A protein surface that mixes charged side chains with exposed oily ones sets a binder two tasks at once. It has to cover the nonpolar groups while offering partners to any polar groups it takes out of water. The site in this study, on a bacterial GIY-YIG domain-containing protein, posed that problem across strands, helices and loops, with glutamates and arginines lying close to aromatic and aliphatic residues.

The target sequence: MRRYTYYIYILASPSGTLYIGVTNHLRRRVWQHKMKLIEGFTKKYNCTRLVYYEEFHDINEAIRREKQLKNWSRKKKEILIAQMNSEWIDIAQDIWPVR

The starting binder, a nanobody (VHH): QVQLVESGGGLVQPGGSLRLSCVASGFSLSSPRGFVMGWFRQAPGKEREGLSRININIDGFTSYSDSVKGRFTISRDNAKNTVYLQMNSLKPEDTAVYYCARSKIGSWGDENYNYWGQGTQVTVSS

Structure prediction before any mutation:
């Protein structure tokens, strides 16, 4: 049986609006958001900066985490992000071969 | 220097329980910077399988693979700088070498577990 990798991820707009999503193709999904190829919230609010993600072995665990994070306060999400990305830099470069 | 040392493996009958320990040195589970720790296993002739992970951050989120969910529990004791894997309802197919691992600090869940323990053998047989 094949094993797949799943991700939850958090995108930020320049003004700090946050979007939380789940995907099995983190690199492709982030690229699609950056190119505004996905209709909806992230296109409307320009949420294209990848500020955080987590990896999972099980889609149901990823969905459970996504739901949990969506129910968190803004401040709690900020603290989570800051522990691994205190300057809120776009960490998409860590998932793309750049340089 | 980062080290991870697993212990608690051994021979157990089907249906039995074991608790594995992963003692960390060279870094702290109370770190202000976040990282991930996980448990993996590898049976002879099979690929290494991820079993569980725990965020070492303010929320301590845990997750599990389908193969162990409901039977295995990951936990930590920051005072002892130790991560645990409680294994209940063990089956012969759980026989493997079990490894503890830690991600790079600042690594973003891409399975770059760059520190690994030596492994501890678990054998489930009558």

All structures and binding outcomes here were computed, not measured in experiments. A script chose the edits, and each variant was compared with the working design, meaning the best one found up to that point. Residues are numbered sequentially along each chain, without an antibody numbering scheme, and CDR1, CDR2 and CDR3 are the nanobody's variable loops.

The first variant carried Gly109→Leu in the binder's CDR3. The starting nanobody could not be placed reliably on the target, so Gly109 had no assignable partners. The edit was expected to hurt binding. The variant's placement was also uncertain, leaving no contacts to explain the result, and the starting sequence remained the working design.

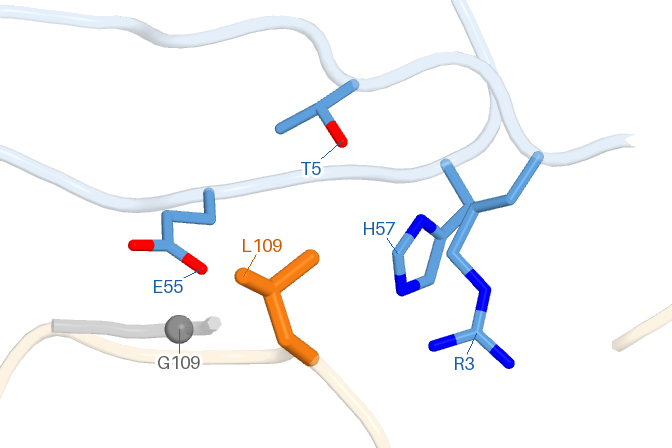
Gly109→Leu near target Arg3, Thr5, Glu55 and His57, with the old residue overlaid in gray, the new one in orange and the target's residues in blue. Only one of the repeated predictions is pictured each time, with dashes for its possible hydrogen bonds; the text goes by what most predictions agree on, which may be fewer bonds.

In CDR2, Asn55→Val exchanged a polar amide, also without established contacts, for a branched hydrocarbon. This too was expected to hurt. No dependable binding arrangement emerged, so the loss of hydrogen bonding ability could not be separated from the change in shape.

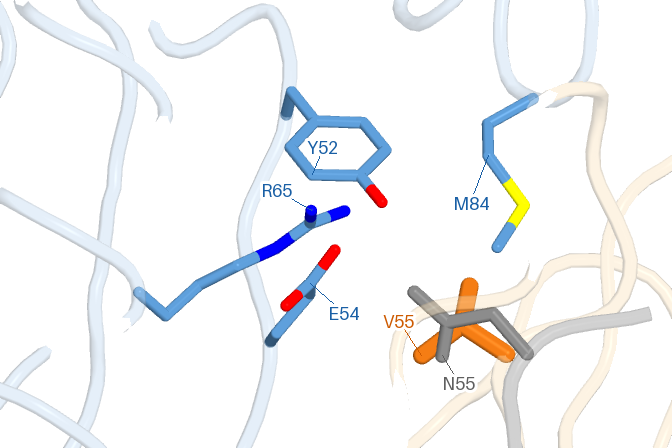
The binder's Asn55→Val edit with target Tyr52, Glu54, Arg65 and Met84.

Phe61→Tyr added a hydroxyl to a CDR2 ring whose partners were still undefined. The addition was expected to hurt, and phenylalanine stayed. With the complex unresolved, the model offered no structural reason.

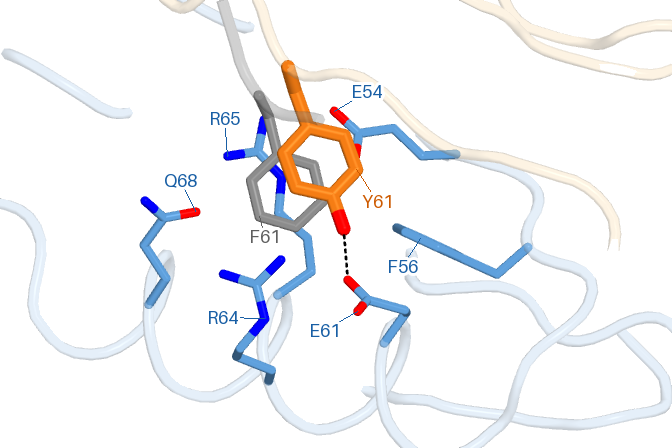
Phe61→Tyr among target Glu54, Phe56, Glu61, Arg64, Arg65 and Gln68.

Next came Gly34→Ile in CDR1, at a glycine with no trustworthy contacts. Isoleucine was expected to hurt, and the nanobody still lacked a settled position. Glycine can adopt backbone angles that a branched residue resists, though nothing showed whether that mattered here.

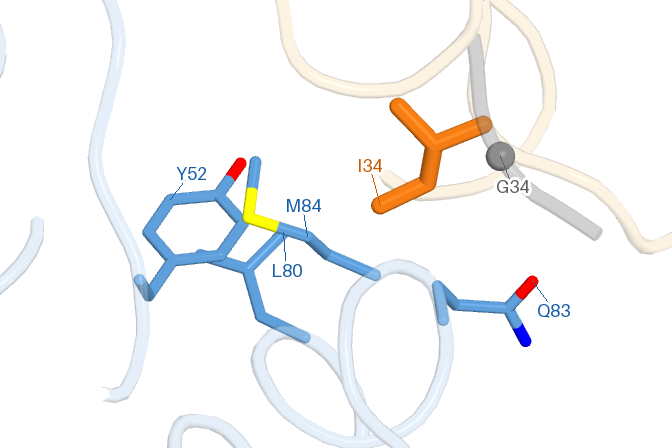
Gly34→Ile beside target Tyr52, Leu80, Gln83 and Met84.

Gly34→Arg gave the same position a long, flexible, positively charged side chain. Like isoleucine, it was expected to hurt, and it produced no credible complex. Similar results from such different residues suggested that added bulk or lost backbone freedom was the common cost.

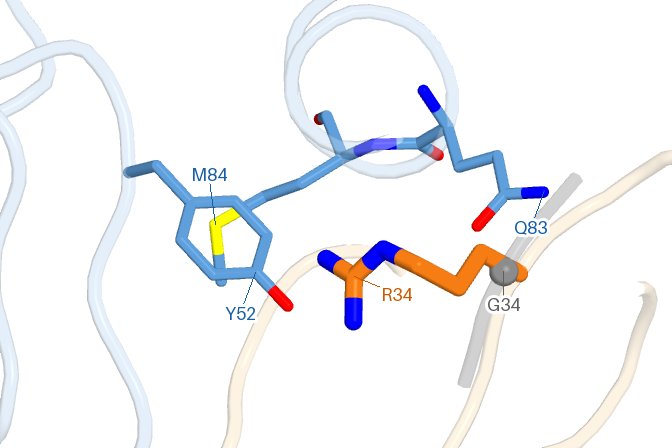
Gly34→Arg beside target Tyr52, Gln83 and Met84.

Back in CDR3, Gly106→Ala added a methyl group to another residue with no definable partners. The edit was expected to help, and the variant became the working design. The nanobody now had a credible position, in which Ala106 rested against target Glu54 and formed a backbone-to-backbone hydrogen bond with target Glu55. Both target residues lay in a strand. Alanine is less flexible than glycine, so it may have steadied the loop for pairing with that strand while supplying a little surface for packing.

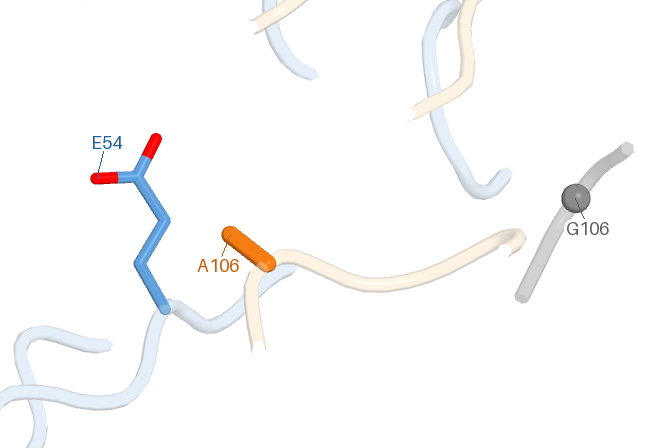
Gly106→Ala next to target Glu54, with the earlier binder superimposed on the variant.

Ser107→Gly removed the neighboring CDR3 side chain, at a residue that had been hydrogen bonded to target Glu55. This was expected to hurt. The variant could no longer be positioned with confidence, perhaps because it had lost that bond, loosened the loop, or both. Serine stayed.

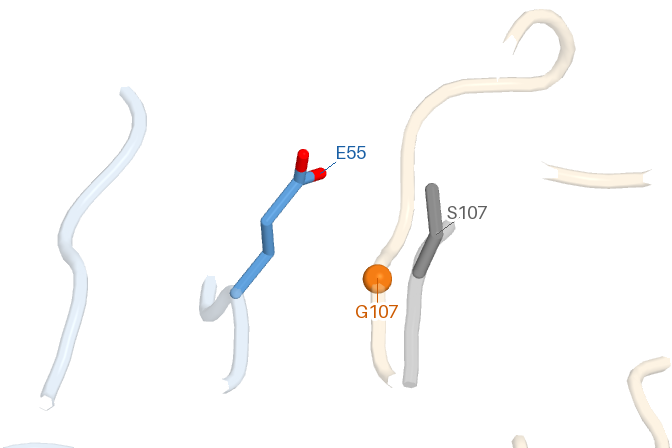
Ser107→Gly next to target Glu55.

Gly34→Ala returned to CDR1, where the glycine's backbone now made a hydrogen bond to the backbone of target Gln83. Even this small addition was expected to hurt, and the binding arrangement became uncertain again. One plausible reading was that the backbone contact required a close approach or a loop shape that a methyl group disturbed.

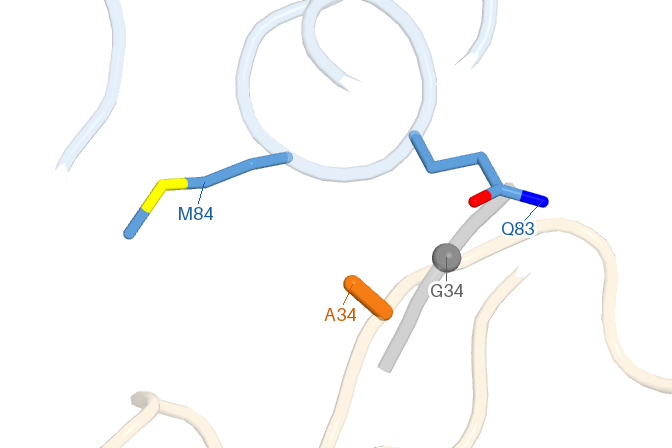
Gly34→Ala with target Gln83 and Met84.

Ile105→Leu moved the branch point of a CDR3 side chain that lay against target Tyr53. Binding was expected to stay about the same. Leucine kept the tyrosine contact, and elsewhere the backbone of binder Ile58 gained a hydrogen bond to target Gln83. Either hydrocarbon shape apparently served here, and the working design retained isoleucine.

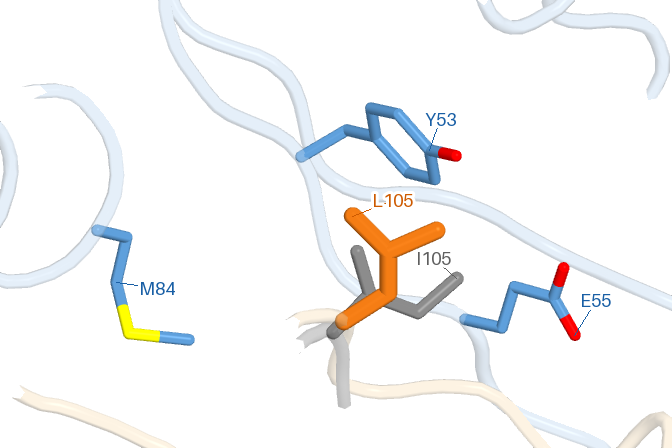
Ile105→Leu among target Tyr53, Glu55 and Met84.

In CDR2, Ile58→Asp put a negative charge in place of a hydrocarbon that only grazed target Leu80. The swap was expected to hurt, and it left no reliable complex to inspect. Aspartate pays heavily for leaving water, so a spot beside a leucine probably suited it poorly.

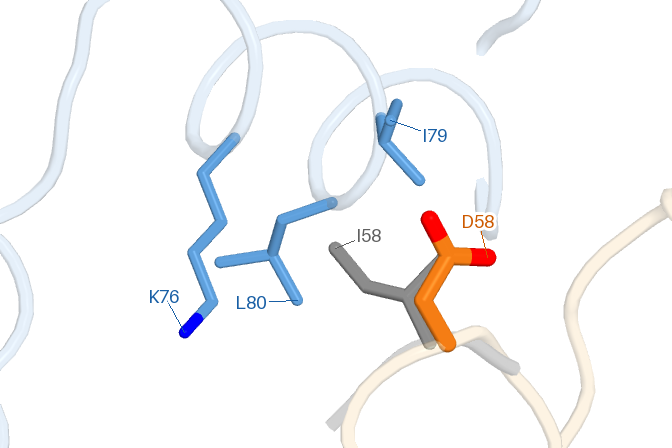
Ile58→Asp, superimposed on the working design, near target Lys76, Ile79 and Leu80.

Trp108→Leu shrank a large CDR3 aromatic that had leaned on target Phe56 and His57. The edit was expected to make little difference and was not kept. Leu108 merely brushed target Glu55, but other contacts shifted. Binder Ile58 gained packing against target Trp72 and a backbone hydrogen bond to Gln83, while target Glu61 traded its hydrogen bond with binder Ser63 for a salt bridge with binder Lys69. Those gains may have offset the lost aromatic packing.

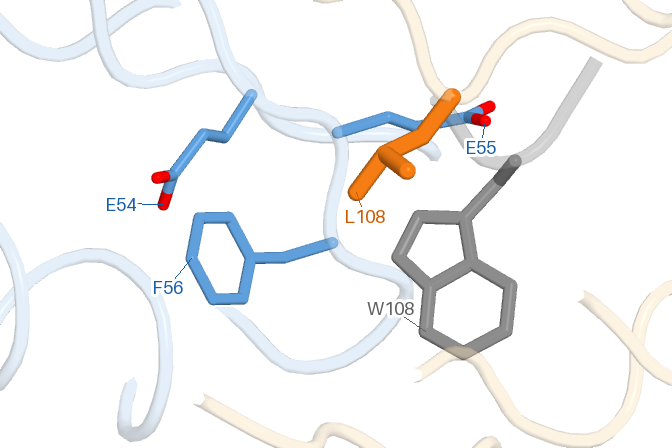
Trp108→Leu near target Glu54, Glu55 and Phe56, with the earlier binder superimposed on the variant.

Asn55→Gln lengthened a CDR2 side chain by one methylene while preserving its amide. In the working design, the asparagine had been hydrogen bonded to target Glu54. This edit was expected to help greatly, and it was carried forward alongside Ala106.

Gln55 bonded instead to target Gln83, in a helix, and the surrounding interface rearranged. The backbone of binder Phe35 also gained a hydrogen bond to Gln83, binder Ile58 settled against target Trp72, and binder Phe61 met target Gln68. Meanwhile, the bonds from binder Gly34 to target Gln83 and from binder Ser107 to target Glu55 disappeared. The longer amide seemed to reach a partner that let the loops sit more favorably. Valine, tried earlier in the starting sequence, offered neither that reach nor a polar tip.

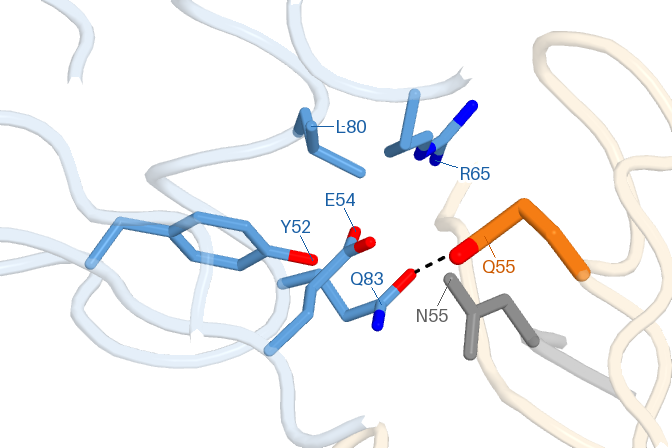
Asn55→Gln among target Tyr52, Glu54, Arg65, Leu80 and Gln83.

Lys104→Ser shortened a CDR3 residue that both lay against target Gln83 and hydrogen bonded to it through its own backbone. No appreciable change in binding was expected. Serine lost the packing but preserved the bond, suggesting that the main chain mattered more here than lysine's length or charge. The working design kept lysine.

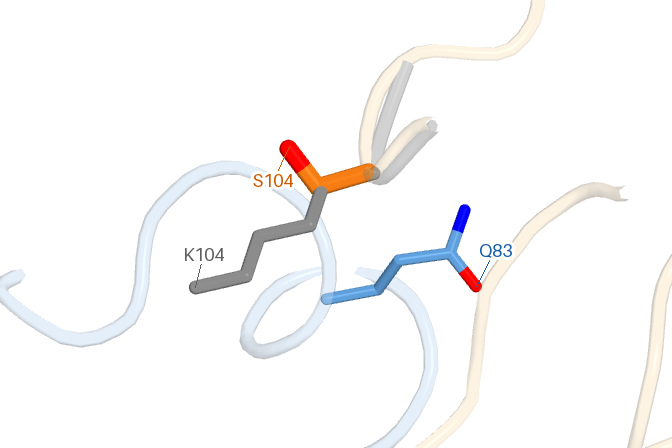
Lys104→Ser next to target Gln83.

Gly34→Ala then came up again, this time with Gln55 present and the glycine making only glancing contact with target Gln83. It was expected neither to help nor to hurt, and was not adopted. Ala34 nestled against Gln83, binder Gln55 gained a hydrogen bond to target Arg65, and binder Phe61 added contact with target Glu61. The contrast with the earlier alanine variant was instructive: once Phe35 supplied the CDR1 backbone bond to Gln83, position 34 may have been freer to accept a methyl group.

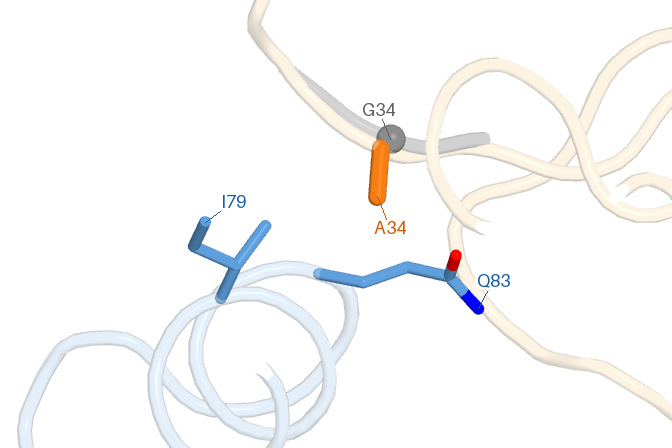
Gly34→Ala with target Ile79 and Gln83.

Ile58→Val trimmed one carbon from a CDR2 side chain that by now sat against target Trp72, Lys76, Ile79 and Leu80. The trim was expected to help, and valine joined the working design. Val58 held on to Trp72, Lys76 and Ile79, while binder Gln55 took over the contact with Leu80. The smaller residue probably left its neighbor more room while preserving the oily character that aspartate had lacked. Even a target lysine can contribute to such a patch, since its charge sits at the end of a hydrocarbon chain.

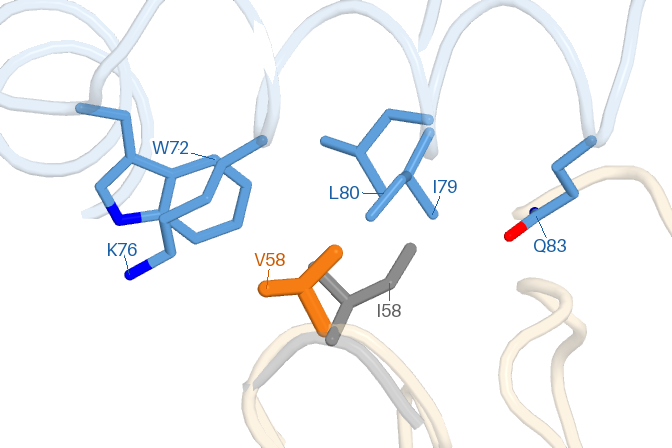
Ile58→Val among target Trp72, Lys76, Ile79, Leu80 and Gln83.

Trp108→Arg replaced the CDR3 indole with a flexible, positively charged group. At this stage the tryptophan covered target Glu55, Phe56 and His57, and its backbone hydrogen bonded to Glu55. Arginine was expected to hurt badly, and the nanobody lost its well-defined position. Any attraction to the nearby glutamate was apparently too little to replace a broad nonpolar surface.

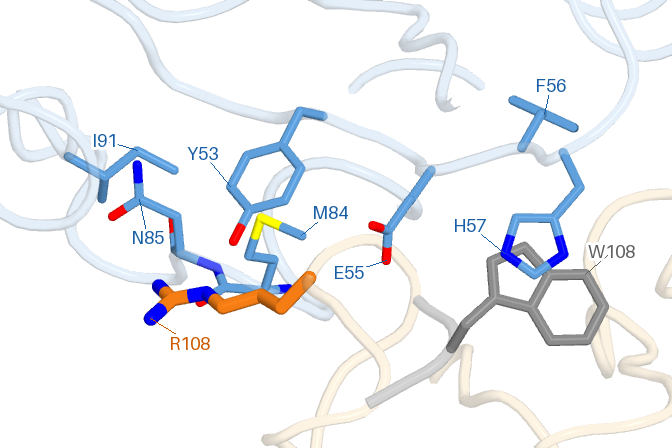
Trp108→Arg, superimposed on the working design, with target residues including Tyr53, Glu55, Phe56 and His57.

Trp108→Thr put a small, uncharged polar residue in place of the same tryptophan. It too was expected to hurt severely, with no dependable complex remaining. Threonine was probably too short and polar to cover the same surface. The earlier tolerance of leucine might have reflected its hydrophobicity, or the compensating contacts available before the edits at positions 55 and 58; these variants could not distinguish the two.

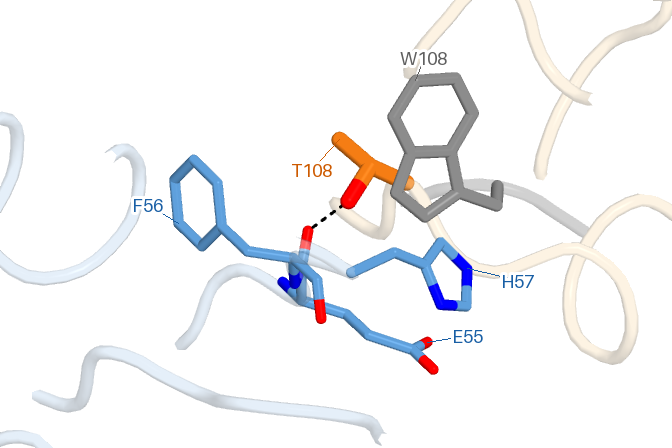
Trp108→Thr beside target Glu55, Phe56 and His57.

The best design overall combined Gly106→Ala, Asn55→Gln and Ile58→Val. Together these edits were expected to help greatly relative to the start, although the predicted interface carried only moderate confidence.

The final sequence: QVQLVESGGGLVQPGGSLRLSCVASGFSLSSPRGFVMGWFRQAPGKEREGLSRIQINVDGFTSYSDSVKGRFTISRDNAKNTVYLQMNSLKPEDTAVYYCARSKIASWGDENYNYWGQGTQVTVSS

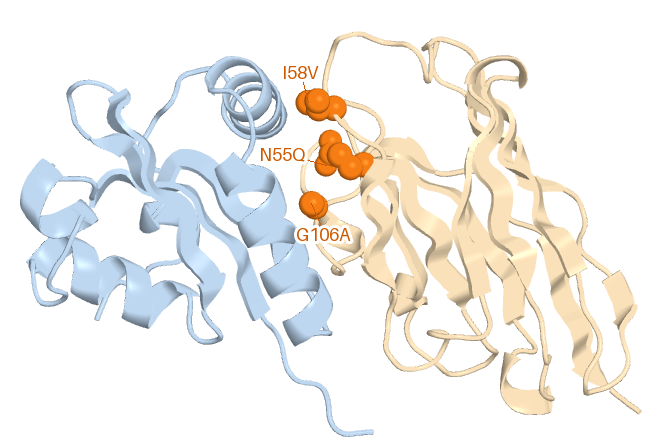
The whole final complex, with the target in pale blue, the binder in pale orange and the side chains that differ from the start as orange spheres.

Against this target, the predictions favored a binder that engaged both the strand around Glu55 and the helix around Gln83. Along the strand, that meant alanine at binder position 106 for packing and backbone pairing, serine over glycine at 107, and a large hydrophobic residue at 108, with tryptophan the best supported. At the helix, they favored glutamine's long amide at binder position 55, a compact nonpolar valine at 58, and an aliphatic residue at 105, where isoleucine ended up against target Met84. Target Gln83 acted as a hub, bonding to the binder's Gln55 and to the backbones of Phe35 and Lys104.

The rest of the modelled interface placed binder Phe61 against target Phe56, Arg65 and Gln68, with polar contacts nearby that no edit tested directly. Binder Asp59 formed a salt bridge with target Arg65, and binder Arg53 bonded to the backbone of target Glu55. From the nanobody's framework, Lys69 paired with target Asp58 and Glu61, while Ser63 and the backbone of Tyr64 also bonded to Glu61.

The predictions argued most strongly against arginine or threonine at binder position 108, and also against aspartate at 58 and glycine at 106 or 107. Valine at 55, tyrosine at 61, leucine at 109 and bulky residues at 34 were disfavored too, though only tried in the starting sequence. What the predictions rewarded was fine adjustment of fit, with each retained edit adding or removing a single carbon.